Student: The target is the F subunit of the vacuolar H+-transporting two-sector ATPase from Methanomicrobiales: MKVVLLGPQRMVMGFLLGGIHEGYVCEDTEESKKRLEECLVEPDIGIILISQSVADLIPDRVYAARTSPRMIPVVSVIPDEMRRPDTCGV

The starting nanobody, numbered sequentially along its chain, is: QVQLQESGGGLVQAGGSLRLSCAASGNIHHINAMGWYRQAPGKEREFVASIYDDGEIDYADSVKGRFTISRDNAKNTVYLQMNSLKPEDTAVYYCAVFQLDKDTPNKINRYWGQGTQVTVSS

Structure prediction before any mutation:
């Protein structure tokens, strides 16, 4: 069961170093919508982490995903500064 | 699919210098970032330095001013020049490479090298 992140490039790189399975760089609304929708239907994804900056691009889609009657995947919005100390070049 | 070959590690006296190299080969199309990480026995792997495709460079505070990262884009190789080495710098140094996946838009893949030992004697 995979944990994936949708976020800005440096955050994605930091979380990949922290051991998440997949990371997607999302910089505009259309990329963000498409990537979220594709992740929601992937059977091996259990957790979708979305940076606050990406969630702000697609608030309606994030809300719908988080309030879905489906139990999996879990969709969680996290702050853009959430990273391990000293694991990423910020 | 991507192979990383580190070299340049070894034993050196405190105050000495070493230069690490890491060459990426295989299925290379666009490298977003390259970096160096290190792990001492019993400790977590920690960031040392990174260089991005836009030319930005970051250093851990503990190595700033002593270590210099650089890259040769034609060879897909990243270097770490380590000067004024201290016993605390003793670790296995790992290269990391980040590139966009060829088939999945916007996905970043991370690759690790096997590591090269750096030992700094007092």
């Amino acid at each position: 069961m995979k944990v994936v992140l949708l976020g800005p490039q440096r955050m994605v790189m930091g979380f990949l170093l922290g051991g998440i399975h997949e990371g997607y760089v999302c910089e505009d609304t259309e990329e963000s919508k498409k990537r979220l929708e594709e992740c929601l239907v992937e059977p091996d994804i259990g957790i979708i982490l979305i940076s606050q900056s990406v969630a702000d691009l697609i608030p309606d889609r994030v809300y719908a995903a988080r309030t879905s009657p489906r139990m999996i995947p879990v969709v969680s919005v996290i702050p853009d500064e959430m990273r391990r100390p000293d694991t990423c070049g910020v | 699919q991507v192979q990383l070959q580190e070299s340049g590690g070894g034993l050196v006296q405190a105050g000495g210098s070493l230069r690490l190299s890491c060459a990426a080969s295989g299925n290379i199309h666009h490298i977003n970032a390259m970096g160096w990480y290190r792990q001492a026995p019993g400790k977590e792997r920690e960031f040392v330095a990174s260089i991005y495709d836009d030319g930005e460079i970051d250093y851990a505070d503990s190595v700033k001013g002593r270590f210099t990262i650089s890259r040769d884009n034609a060879k897909n190789t990243v270097y770490l020049q380590m000067n004024s080495l201290k016993p605390e710098d003793t670790a296995v140094y790992y290269c990391a490479v980040f590139q966009l996946d060829k088939d999945t838009p916007n996905k970043i893949n991370r690759y690790w090298g096997q590591g090269t030992q750096v030992t700094v004697s007092s």

Tutor: Every structure and binding effect here is computed, not measured.

Student: With N32D+Y52D, would the binder be predicted to hold the target more firmly?

Tutor: No, less firmly. In the starting design, N32 in CDR1 hydrogen-bonds to target Q9, and Y52 in CDR2 rests against target R10 and M13. With two aspartates, no reliable pose emerges. A small charged group is probably a poor substitute for a ring beside methionine, but either mutation could be responsible.

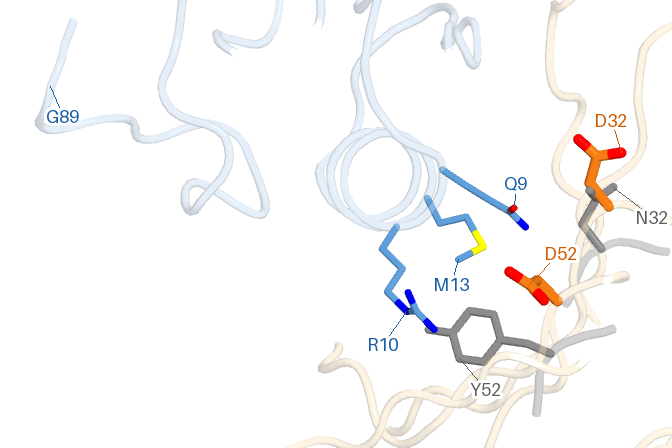
Y52D and N32D near target Q9, R10, M13 and G89, with old side chains gray, new ones orange and target residues blue. Only one of the repeated predictions is pictured each time, with dashes for its possible hydrogen bonds; the discussion ignores those that don't recur across predictions.

Student: Tighter or looser predicted binding after Y52L+N106G?

Tutor: Tighter, so this becomes the parent sequence. L52 keeps the contact with target M13 but gives up R10. In CDR3, G106 retains the backbone hydrogen bond to target V25 while losing asparagine's other contacts with V25 and E31. The pose shifts: binder Y37 and R110 gain hydrogen bonds to the backbone of target L17 and I20, respectively, and binder S50 meets L17. That new seating may outweigh the losses, which include binder N32's bond to target Q9.

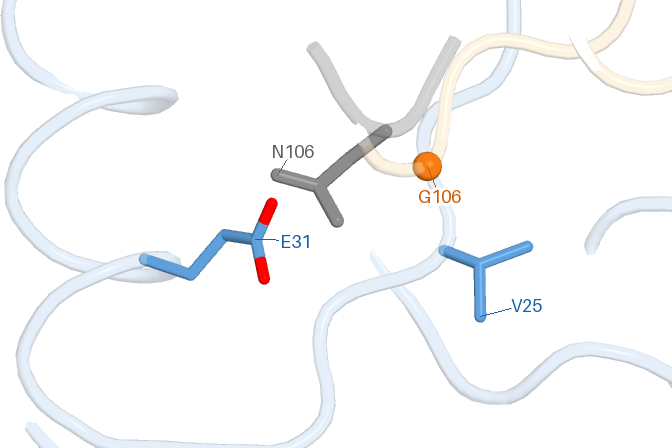
N106G beside target V25 and E31.

Student: Does F98I+G106I+K107W leave modelled binding better or worse than the parent sequence's?

Tutor: Much worse, with no dependable pose. All three positions are in CDR3. F98 covers M13, L16 and L17 on a target helix, while G106 and K107 meet V25 and Y24 on a target strand. Losing the ring could uncover the hydrophobic patch, and the bulkier neighbors could disturb the strand pairing.

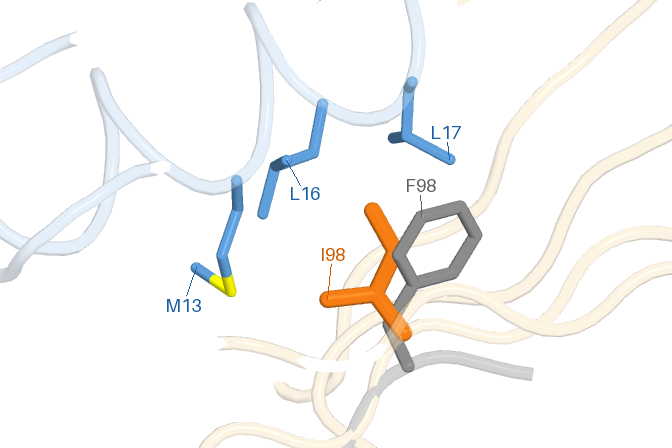
F98I beside target M13, L16 and L17.

Student: Is E56D+F98Y+K102D predicted to bind worse than the parent sequence?

Tutor: No, they're comparable, and the parent sequence stays. D56 in CDR2 preserves the salt bridge to target R10, and Y98 covers the same hydrophobic patch as phenylalanine. Binder position 102 has no lasting contact with either charge. Keeping an acid at 56 and a ring at 98 seems to preserve what matters.

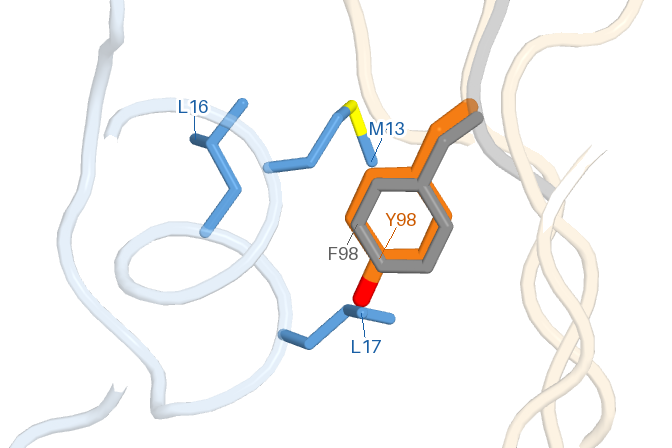
F98Y beside target M13, L16 and L17.

Student: If I drop S50N+R110S from the panel, do I miss a better predicted binder?

Tutor: No, expected binding declines sharply. In the parent sequence, S50 in CDR2 lies against target L17, and R110 in CDR3 hydrogen-bonds to the backbone of target L16 and I20. The mutant has no convincing pose. Serine probably cannot match arginine's reach, though asparagine might also crowd L17.

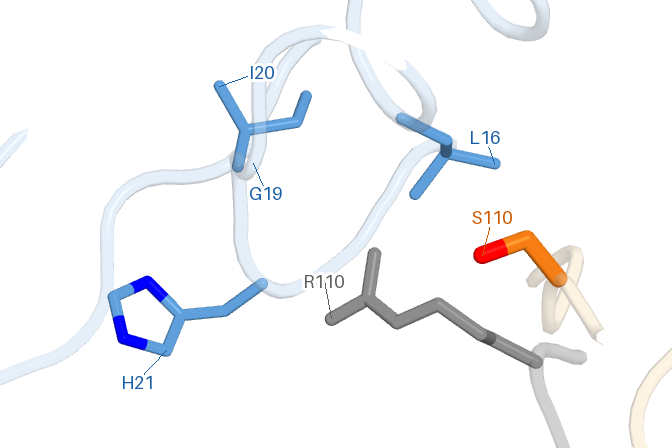
R110S near target L16, G19, I20 and H21.

Student: Is S50Y+L52F+D58V bad news for predicted binding?

Tutor: Yes, very bad news. Among these CDR2 residues, Y50 trades target L17 for M13, F52 touches R10 as well as M13, and V58 replaces a salt bridge to target R84 with a contact to D86. The pose shifts, and binder Y37 and R110 lose their bonds to target L17 and I20. The added rings may push the binder out of a favorable position.

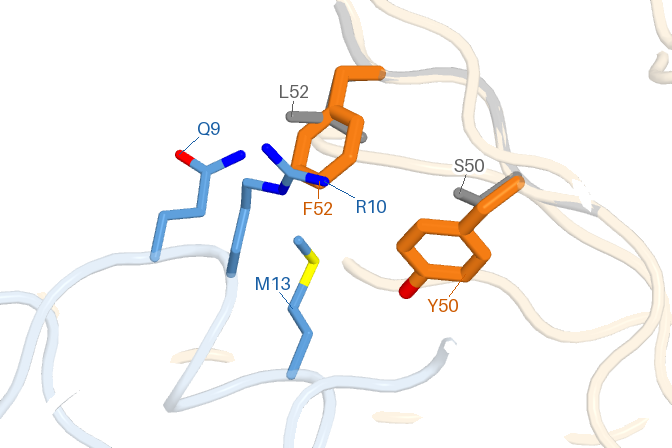
L52F and S50Y near target Q9, R10 and M13, with the old binder laid onto the new pose.

Student: Would D54S+F98T+I108R give a firmer hold in the predictions?

Tutor: No, a far weaker one, with no trustworthy pose. D54 in CDR2 normally forms a salt bridge with target R10, and F98 covers the hydrophobic patch. I108 in CDR3 nestles against target M13, L16 and V25 while pairing its backbone with G23. Removing an acid and a ring while putting a charge among nonpolar groups offers several plausible causes.

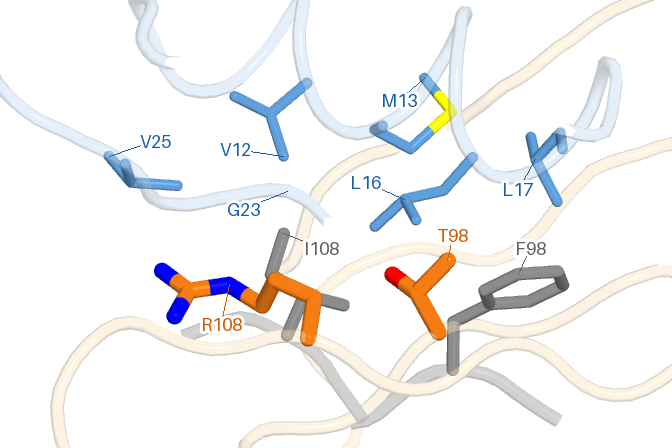
I108R and F98T near target V12, M13, L16, L17, G23 and V25.

Student: Is binding expected to be tighter or looser after T104I?

Tutor: Tighter, and it joins the parent sequence. Both threonine and isoleucine at this CDR3 position only graze target Y24 and R35, so the contacts don't explain the gain. A more hydrophobic side chain may suit the edge of the tyrosine ring.

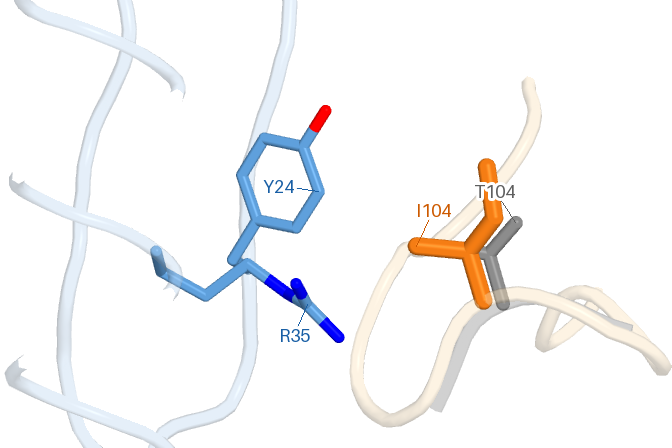
T104I beside target Y24 and R35.

Student: Does S50M make predicted binding better or worse?

Tutor: Much worse. Methionine touches target L17 just as serine does, and binder L52 even gains a contact with target R10, so the contacts leave the drop unexplained. The earlier asparagine and tyrosine designs also enlarge position 50 and fare badly, although they carry other mutations. I infer that there is little room here.

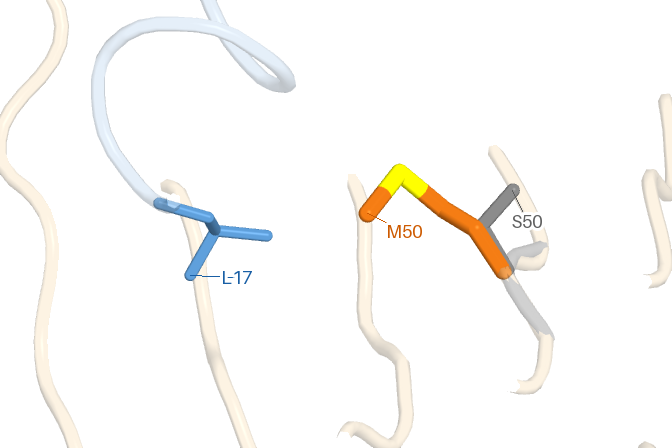
S50M beside target L17, with the old binder laid onto the new pose.

Student: Is E56D alone a worse binder than the parent sequence, as modelled?

Tutor: No, they're comparable, so it isn't adopted here. Both acids form the salt bridge with target R10, whose long, flexible side chain can presumably accommodate either length.

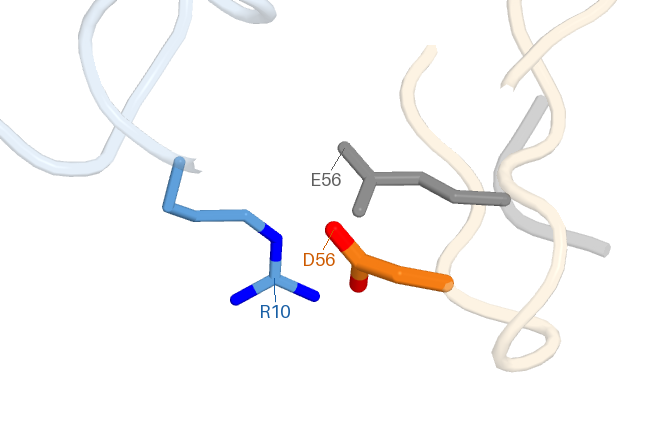
E56D beside target R10.

Student: Would skipping D54T+R110G mean missing a better predicted binder?

Tutor: No, computed binding falls steeply and no clear pose remains. Threonine lacks the charge that pairs D54 with target R10, and glycine has no side chain to reach the backbone of target L16 and I20. Either loss could matter.

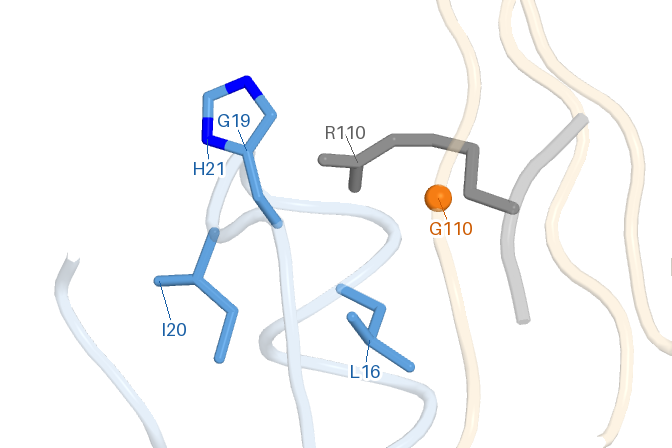
R110G near target L16, G19, I20 and H21.

Student: Is E56D+I57T+L100F bad news for expected binding?

Tutor: No, it's good news, and all three enter the parent sequence. L100 in CDR3 has no steady contact, whereas F100 reaches target Q9 and V25, spanning helix and strand. D56 keeps its salt bridge to target R10, and position 57 in CDR2 makes no steady contact either way. Binder N32, L52 and I108 ease away from target M13. Since E56D alone is neutral, the new ring is the likeliest contributor, but it isn't separated from I57T.

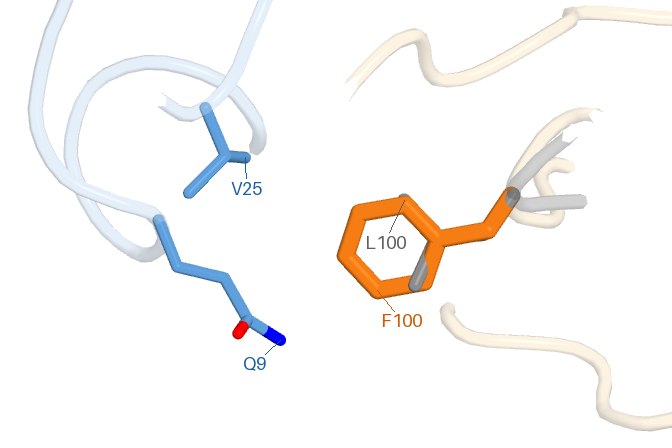
L100F beside target Q9 and V25.

Student: With D58E+F100S, is the binder predicted to grip more firmly?

Tutor: No, less firmly. S100 loses the ring's contacts with target Q9 and V25. E58 keeps the negative charge but loses the salt bridge to target R84, suggesting that length matters more here than at binder position 56. Binder N32 and I108 regain target M13, apparently without compensating.

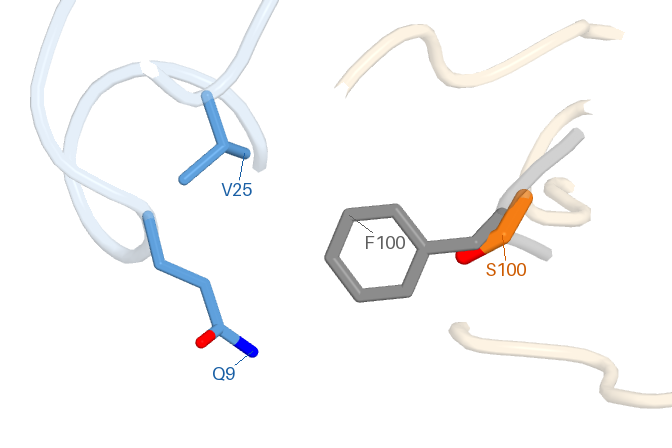
F100S near target Q9 and V25.

Student: Tighter or looser in the predictions after G106N?

Tutor: Looser. The restored asparagine keeps the backbone pairing with target V25 and adds another hydrogen bond and packing there, while binder K107 regains target E22. The extra contacts don't account for a decline. Perhaps glycine allows a backbone shape or close approach that a side chain hinders.

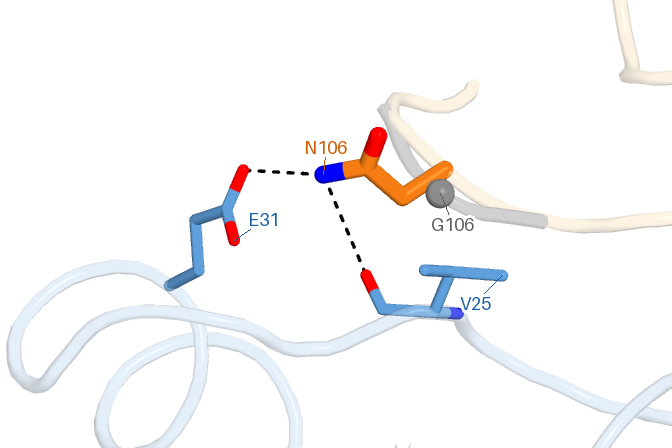
G106N near target V25 and E31.

Student: Does L52Y+D58Y+G106K leave modelled binding better or worse?

Tutor: Much worse. Y52 presses on target R10, M13 and L17, which leucine only brushes. K106 keeps the backbone bond to target V25 and adds salt bridges to E27 and E31. However, Y58 exchanges the salt bridge with target R84 for contact with V90, the pose shifts, and binder S50 leaves target L17. Those losses may outweigh the gains, and exposed salt bridges often contribute little.

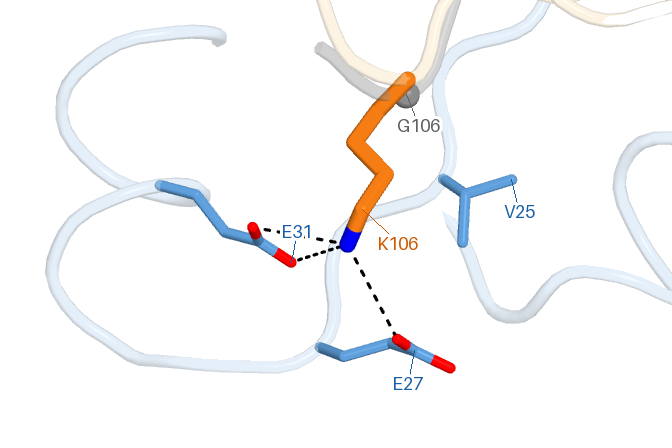
G106K near target V25, E27 and E31.

Student: Is D56V+F100I+R110I predicted to bind worse than the parent sequence?

Tutor: Yes, far worse. V56 only skims target R10, with no salt bridge, and I100 no longer reaches target Q9 or V25. I110 rests against target L16 but cannot replace arginine's hydrogen bonds to the backbone of L16 and I20. Hydrophobicity alone seems no substitute for charge, reach and hydrogen bonding.

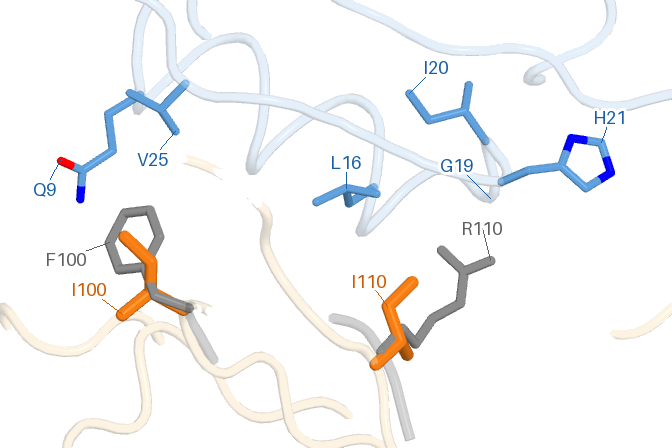
R110I and F100I near target Q9, L16, G19, I20, H21 and V25.

Student: Which design comes out best overall?

Tutor: The one carrying Y52L+E56D+I57T+L100F+T104I+N106G. It is predicted to bind far better than the start, with a confidently modelled interface. Its sequence is: QVQLQESGGGLVQAGGSLRLSCAASGNIHHINAMGWYRQAPGKEREFVASILDDGDTDYADSVKGRFTISRDNAKNTVYLQMNSLKPEDTAVYYCAVFQFDKDIPGKINRYWGQGTQVTVSS

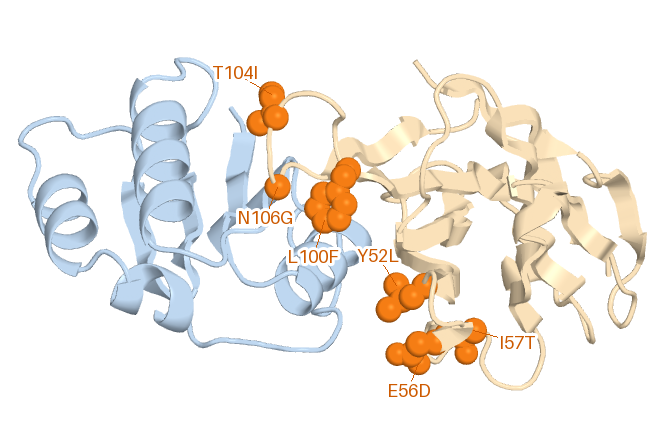
The whole final complex, with the target pale blue, the binder pale orange and side chains that differ from the start as orange spheres.

Student: What does this target want from a binder?

Tutor: The predictions favor hydrophobic cover for target M13, L16 and L17, supplied by an aromatic ring at binder 98, with A33 and I108 alongside. They favor backbone pairing of binder G106 and I108 with target V25 and G23, phenylalanine at binder 100 reaching target Q9 and V25, and isoleucine at binder 104 beside target Y24.

Around that core, they favor binder D54 and either acid at 56 facing target R10, and binder D58 facing target R84. Binder Y37 and R110 supply hydrogen bonds to the target backbone. Support for several of these comes only from combined mutations.

The clearest things to avoid are methionine at binder 50 and asparagine at 106, where serine and glycine do better. Designs that remove R110, the ring at 98 or those acids also fare badly, and extra contacts alone do not ensure better predicted binding.